# Side-chain swaps in a minibinder against ribosomal protein bS6

## Sequences and site

Target, bacterial small ribosomal subunit protein bS6: MAQLTANYETVMVFSMKNGEESVNALVEKFSSLIGENGTITKVDTWGQRALAYPINDETVGYYVVINFTSKPDFPAELDRIYKITDGVLRSLIVAKDEEEVKEEPKEEEAPAAPAAEEPAAPAEQ

Starting binder, 70 residues: QRIYMIKVDEDMPNALIVYYEKDGRRMNKIVPFDPKSKKDIRMARRMYERLKKEYPDRDFGYLEKILKNQ

Predicted structure:
């Protein structure tokens, strides 16, 4: 009751105009910011990809997705910081659904499971 | 796994938000999406048409506009 944390996923698109070191600095900036205000649970780097439309004459961007947990008031602050930080071309923060489902799923399977969980790769006893 | 919703946010047209059920839990994930790719559009349209038929009042966000403009 005291304070709930929630799960979030954010995608960032960085300008590549100022080179790879600038991109790496931005990735580190936001990873550190998120880690100071919550817990990063996954980083998924999509890398350089075409933009749907040019932004400031740029046609590609560098995409990073971070899954994290935090108090619910942090995502608004993160969004504000995205919008005032040079080099962030686009950003999005989505709350994650992880509720137990009691309804009967009747339809059909998902496309090739994004959760191709490792089937037992490893390494346990 | 079963997809029960997909959305595109206007501020991030190069990502598709996929909502799915796995092991009795509803979950979601952001995946890459290229509105200029015929492959990605075909995949999204098939999912959209199935979901729209089943859930006509659901909010698909900007996805509908992307699919209409193809």
């Amino acid at each position: 009751m005291a304070q709930l944390t929630a799960n979030y996923e954010t995608v960032m698109v960085f300008s590549m105009k100022n080179g790879e070191e600038s991109v790496n600095a931005l990735v580190e900036k936001f990873s550190s910011l998120i880690g100071e205000n919550g817990t990063i649970t996954k980083v998924d780097t999509w890398g350089q990809r075409a933009l749907a439309y040019p932004i400031n004459d740029e046609t590609v961007g560098y995409y990073v997705v971070i899954n994290f947990t935090s108090k619910p008031d942090f995502p608004a602050e993160l969004d504000r910081i995205y919008k005032i930080t040079d080099g962030v071309l686009r950003s999005l923060i989505v709350a994650k659904d992880e509720e137990e489902v009691k309804e009967e799923p009747k339809e059909e399977e998902a496309p090739a499971a994004p959760a191709a969980e490792e089937p037992a790769a490893p390494a346990e006893q | 796994q079963r997809i029960y919703m997909i959305k595109v946010d206007e501020d991030m047209p190069n990502a598709l938000i996929v909502y799915y059920e796995k092991d009795g839990r509803r979950m979601n994930k952001i995946v890459p999406f290229d509105p200029k790719s015929k492959k990605d559009i075909r995949m999204a349209r098939r999912m959209y048409e199935r979901l729209k038929k089943e859930y006509p009042d659901r909010d698909f966000g900007y996805l509908e506009k992307i699919l209409k403009n193809q």

The site centred on a β-sheet face of the target, including V11, V13, W46, Y63, L92 and V94. It was bordered by target loop residues L51–Y53 and by the largely acidic target segment K96–V101. The binder approached it with strands 2 and 3 and nearby loops. All structures and binding effects described here were computed, not measured.

Each variant carried two swaps and was compared with the reference, the best design up to that point. Residues belong to the binder unless labelled as the target's.

## The binder's 9–14 loop and strand 3

Q1F with M12K sharply reduced predicted binding. M12 had nestled among target V11, V13, R90, S91 and L92, whereas Q1 only grazed target E108. The variant could not be placed reliably on the target. Lysine probably suited this mostly nonpolar patch poorly, since burying a charge is costly, although the swaps were not tested separately.

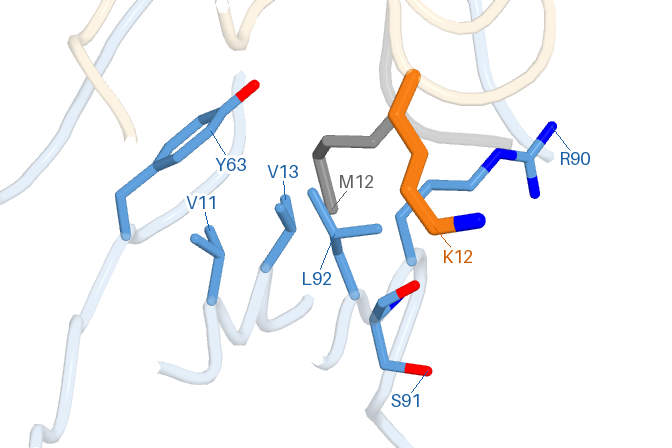
M12K beside target V11, V13, R90 and L92, with the old side chain in gray, the new one in orange and target residues in blue. Only one of the repeated predictions is pictured each time, with dashes for its possible hydrogen bonds; only those that persist from model to model count as bonds in the text.

Under D11T and R25K, predicted binding was essentially unchanged. Loop residue D11 had brushed target R90 and S91, and T11 made a backbone hydrogen bond to that arginine. On strand 3, K25 kept the positive charge and lay more closely against target E99 than R25 had. The binder repositioned without a net gain, and the starting design remained the reference.

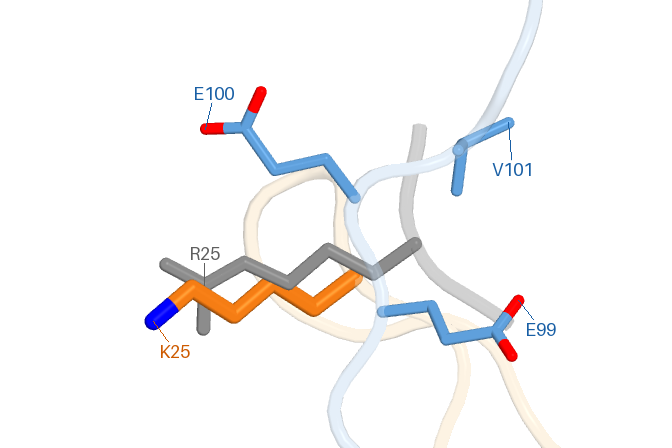
R25K near target E99, E100 and V101.

N14G combined with M27S improved predicted binding. N14 had hydrogen-bonded to target Y63 and the backbone of target A50 and A52, while G14 kept only glancing contact with target W46 and Y63. On strand 3, M27 had skimmed target D97, and S27 skimmed target K96–E98. The binder moved, and R25 gained a salt bridge with target E98. That bridge or a better overall fit may have outweighed the lost hydrogen bonds, but neither swap could be credited alone. Both were carried forward in the new reference.

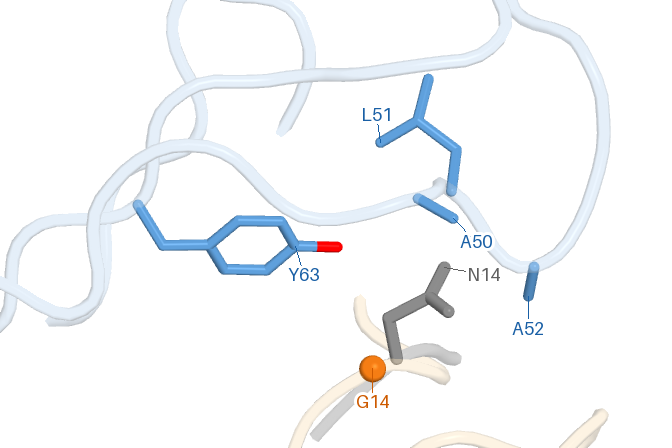
N14G beside target A50, L51, A52 and Y63.

## Strand 3 and the binder's N terminus

Predicted affinity fell steeply with Q1G and I30R. Q1 had been marginal, just reaching target A113. I30, on strand 3, had rested against target E9, W46 and V94 and made a backbone hydrogen bond to that glutamate. No dependable complex emerged for the variant. The likelier cause was the long, charged arginine in a largely hydrophobic spot, despite the acidic residue nearby.

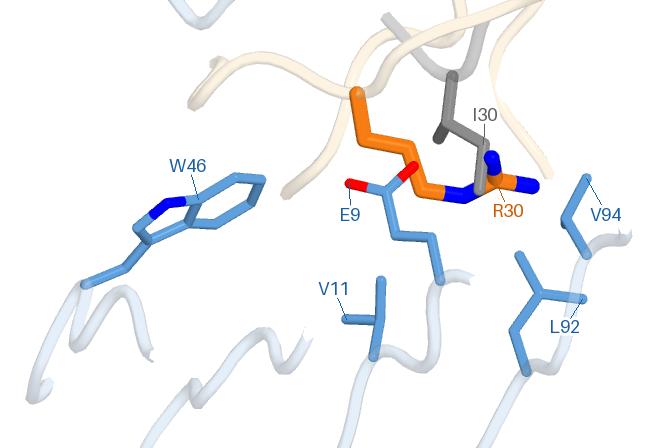
I30R among target E9, V11, W46 and V94.

The pair Q1Y and R26Q reduced predicted binding. Y1 traded a faint contact with target A113 for equally faint ones with target E109 and P111. R26 had paired backbone to backbone with target E99 and leaned on target V101, but Q26 paired with target E98 instead. In the altered arrangement, E21 lost its contact with target V101 and G24 lost its backbone hydrogen bond to it. Arginine may have helped hold strand 3 in register along this acidic segment.

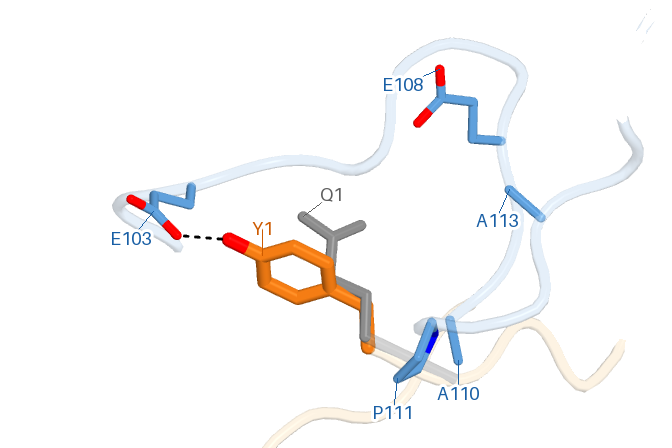
Q1Y near target E108, P111 and A113.

R2Y together with P32I caused a large fall in predicted affinity. R2, on strand 1, had no lasting contact with the target, while P32 on strand 3 sat against target W46. The variant's placement was too uncertain to assign new contacts. Proline rings stack well on aromatic side chains and restrain the backbone, and isoleucine may have sacrificed both properties.

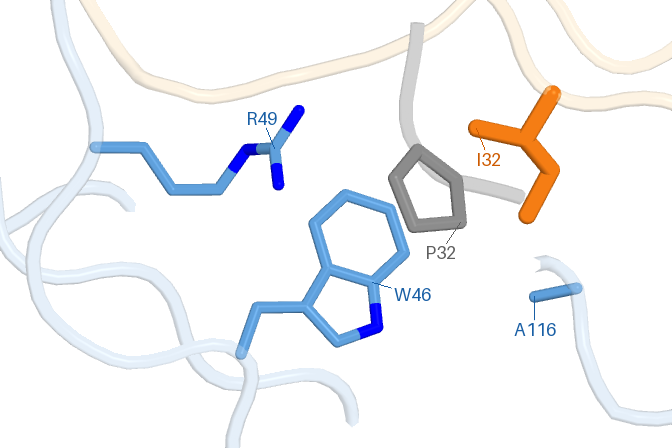
P32I near target W46 and R49, with the variant overlaid on the reference pose.

## The target's sheet face and acidic segment

With M12S and E21Q, predicted binding was greatly reduced. Of the target residues that M12 had covered, including V11 and V13, the short serine reached only L92. On strand 2, Q21 gave up the contact E21 had made with target V101, and the binder changed position. Together with the lysine result, this suggested that position 12 needed both length and nonpolar character, though E21Q may have shared the blame.

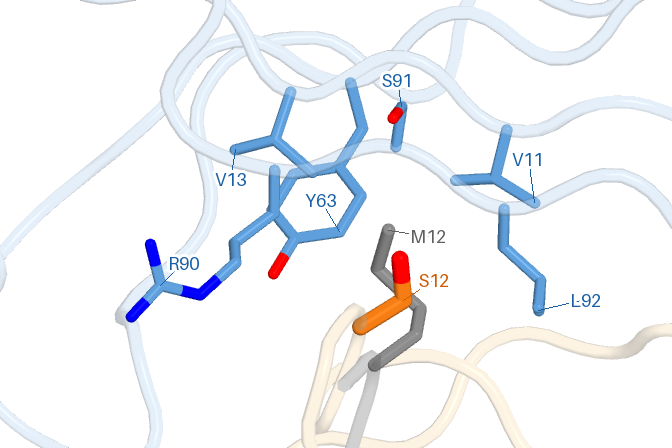
M12S beside target V11, V13, R90 and L92.

Swapping in A15L and D34V also lowered predicted affinity by a wide margin. A15, on strand 2, had lain against target W46, and leucine reached target V11 as well. Loop position 34 only brushed target R49 before and after. However, the binder was displaced, M12 lost target S91, and I17 lost target V94. The larger side chain at 15 plausibly propped the surfaces apart, gaining contact locally at its neighbours' expense.

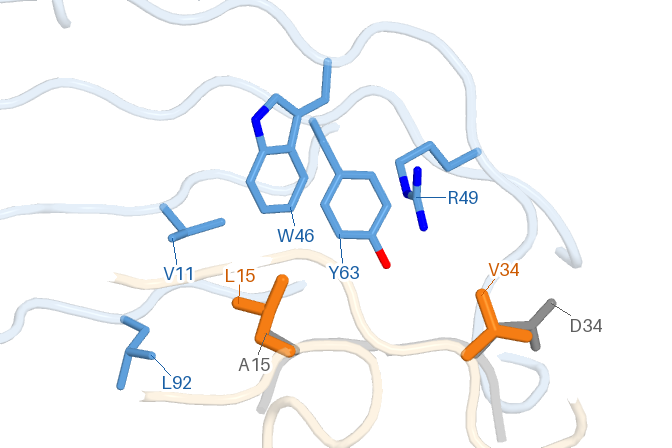
A15L and D34V with target V11, W46, R49 and Y63.

For D11F with R26W, predicted affinity fell. F11, like D11, only grazed target R90. W26 trailed loosely along target D97–V101 without the backbone pairing R26 had made with target E99. As the binder moved, the contact of E21 with target V101 and the salt bridge from R25 to target E98 both disappeared. As with glutamine, a neutral residue at 26 appeared to hold this acidic stretch less well.

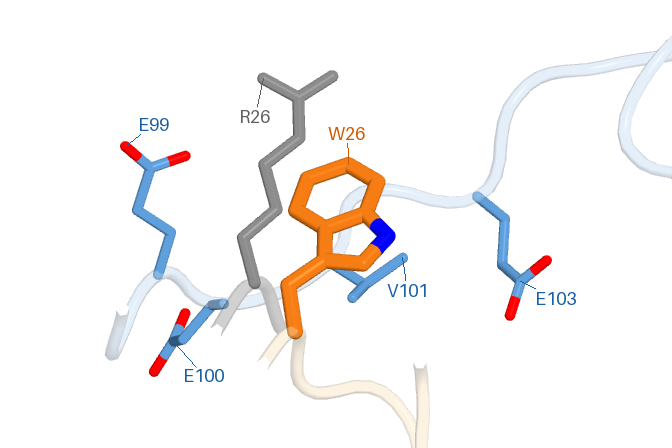
R26W alongside target E99, E100 and V101.

I17M and I30K together reduced predicted binding severely. The two isoleucines, on strands 2 and 3, had both touched target V94, and I30 had also met target E9 and W46. No credible binding geometry was obtained. Lysine echoed the arginine result, pointing to an intolerance of positive charge at 30, while the effect of M17 remained unresolved.

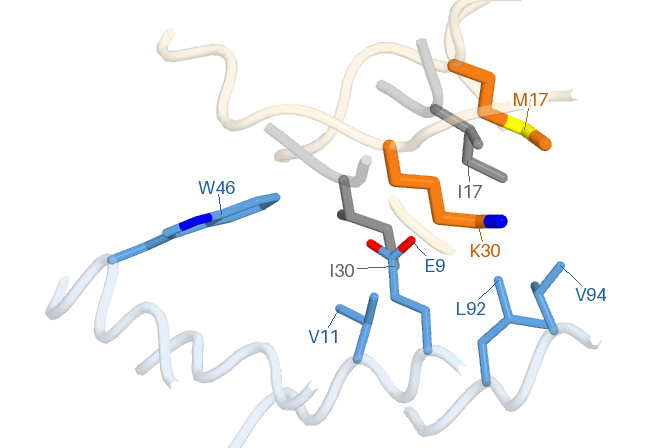
I30K and I17M near target E9, W46, L92 and V94.

The variant bearing S27A and K36E showed reduced predicted binding. A27 kept a light touch on target D97 alone, where S27 had also reached target K96 and E98. Loop residue K36 had lain against target A52, but E36 found no stable partner. The binder settled differently, and R25 lost its salt bridge with target E98. Both edges of the interface thus seemed to loosen, and either swap could have been responsible.

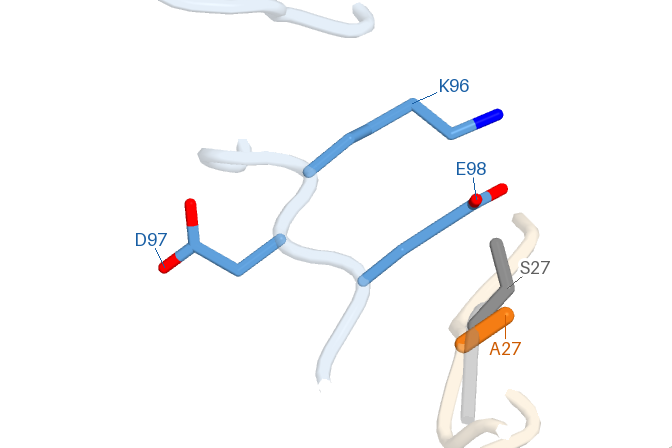
S27A beside target K96, D97 and E98.

Q1M paired with A15D produced a steep drop in predicted affinity. M1 lost the slight contact of Q1 with target A113. D15 only skimmed target V11, W46 and Y63, whereas alanine had fitted against the tryptophan. I30 also lost target W46, and R25 lost its bridge to target E98. A carboxylate probably sat badly here, because a hydrophobic surface offers little to replace the water it must shed.

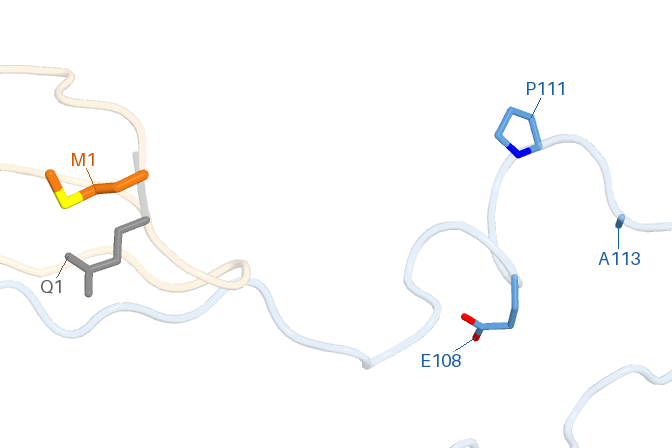
Q1M near target E108, P111 and A113.

## The binder's strands 2 and 3 and flanking loops

Predicted binding was reduced by N28V with K36Q. On strand 3, N28 had hydrogen-bonded to the backbone of target A95, which a valine side chain cannot do. V28 still lay against target K96 and made a backbone hydrogen bond to it, while Q36 weakened the contact with target A52. The repositioned binder gained a contact between I17 and target L92, but E21 and G24 let go of target V101, and R25 of target E98. The asparagine amide may therefore have helped align the whole edge.

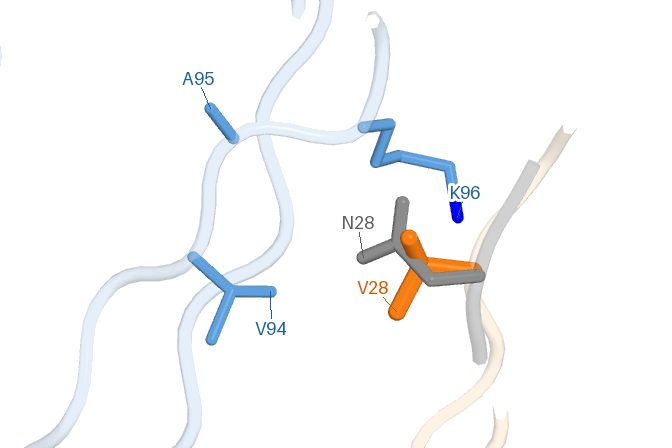
N28V beside target V94, A95 and K96, with the earlier binder overlaid on the new pose.

When I17T was combined with R50Y, predicted affinity fell. The smaller, more polar threonine no longer held target V94. In helix 1, Y50 lost the fleeting contact R50 had made with target E109. The binder also moved, and the salt bridge between R25 and target E98 was absent. Lost hydrophobic contact at 17 was the more direct explanation, although it was not isolated.

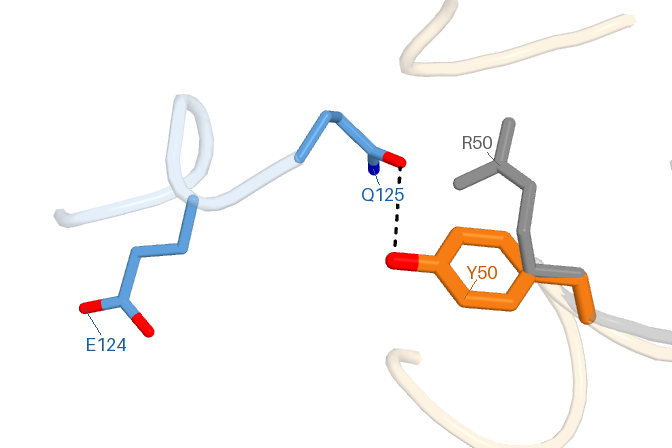
R50Y with target E124 and Q125, with the earlier binder overlaid on the new pose.

A15N plus I30L reduced predicted binding. N15 still lay against target W46. L30 kept the backbone hydrogen bond to target E9 and the contact with target W46, but exchanged target V94 for V11. Elsewhere, P13 lost target A52. These modest changes did not clearly explain the result, though every variant with a residue larger than alanine at 15 had fared worse.

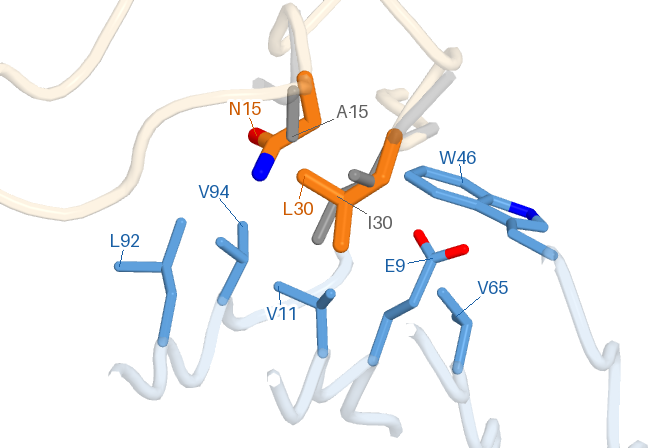
I30L and A15N near target E9, V11, W46 and V94.

Predicted affinity fell heavily for Y20I with P32L. Y20, on strand 2, had no persistent target contact, whereas P32 had met target W46. The model gave no trustworthy arrangement for the pair of proteins. Leucine resembled isoleucine in this respect, suggesting that hydrophobicity alone could not replace proline at 32. An effect of Y20I on the binder's own fold could not be excluded.

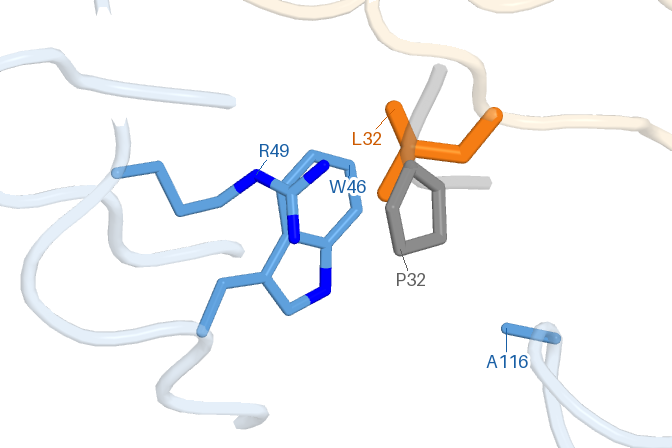
P32L near target W46 and R49, with the variant overlaid on the reference pose.

G14E with K65L improved predicted binding. Where glycine had hardly touched the target, E14 lay against target L51, A52, Y63 and R90, hydrogen-bonded to the backbone of target A52 and formed a salt bridge with target R90. Neighbouring P13 gained target R90 and lost target Y53. Glutamate thus recovered much of the original asparagine's contact and added a charge pair. Position 65, in helix 2, had no steady target contact with either side chain, making E14 the likelier contributor, although it was not tested alone. Both swaps were kept.

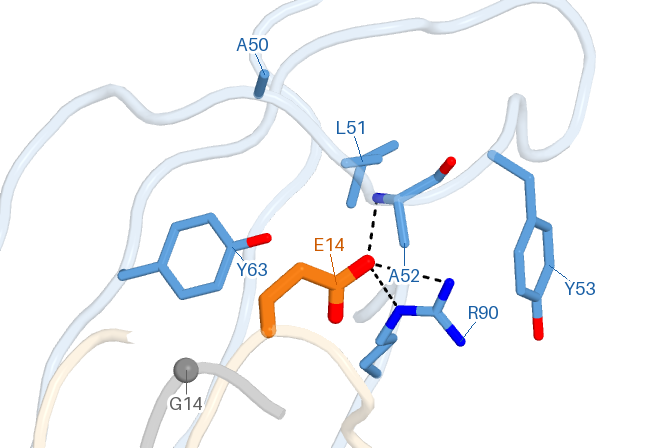
G14E among target L51, A52, Y63 and R90.

## What the target wants from a binder

That last variant was the best overall. It differed from the start by N14E, M27S and K65L, with greatly improved predicted binding and a confidently modelled interface.

Final binder: QRIYMIKVDEDMPEALIVYYEKDGRRSNKIVPFDPKSKKDIRMARRMYERLKKEYPDRDFGYLELILKNQ

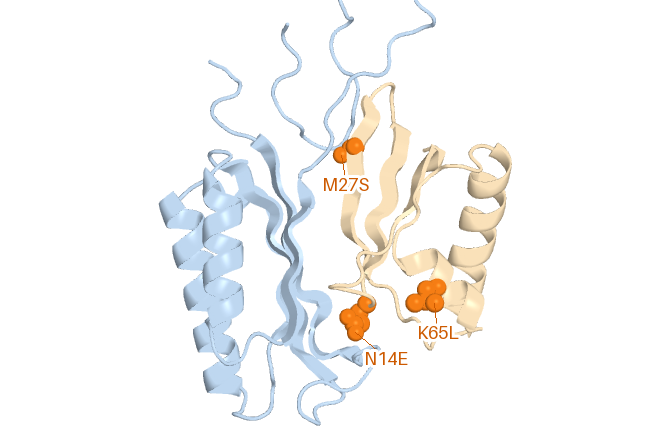
The whole final complex, with the target in pale blue, the binder in pale orange and side chains that differ from the start as orange spheres.

Because swaps came in pairs, the preferences at single positions remain inferences. On the sheet face, the predictions favored closely fitted nonpolar side chains: a long methionine at 12 over target V11, V13 and L92, a small alanine at 15 and a proline at 32 against target W46, and isoleucines at 17 and 30 around target V94.

At the edges, they favored complementary polar groups. These were a glutamate at 14 reaching target R90 and the backbone of target A52, and an asparagine at 28 bonding to the backbone of target A95 and D97. Along the acidic segment, they favored positive residues at 25 and 26, with R25 bridging to target E98 and the backbones of R26 and G24 pairing with target E99 and V101. Lysine at 36 was preferred beside the target's L51–A52 loop.

The predictions argued against placing charge at 12, 15 or 30, shortening 12 or 17, enlarging 15, replacing P32 with a branched aliphatic residue, or removing the side chains at 26 and 28 that appeared to keep strand 3 aligned with the target.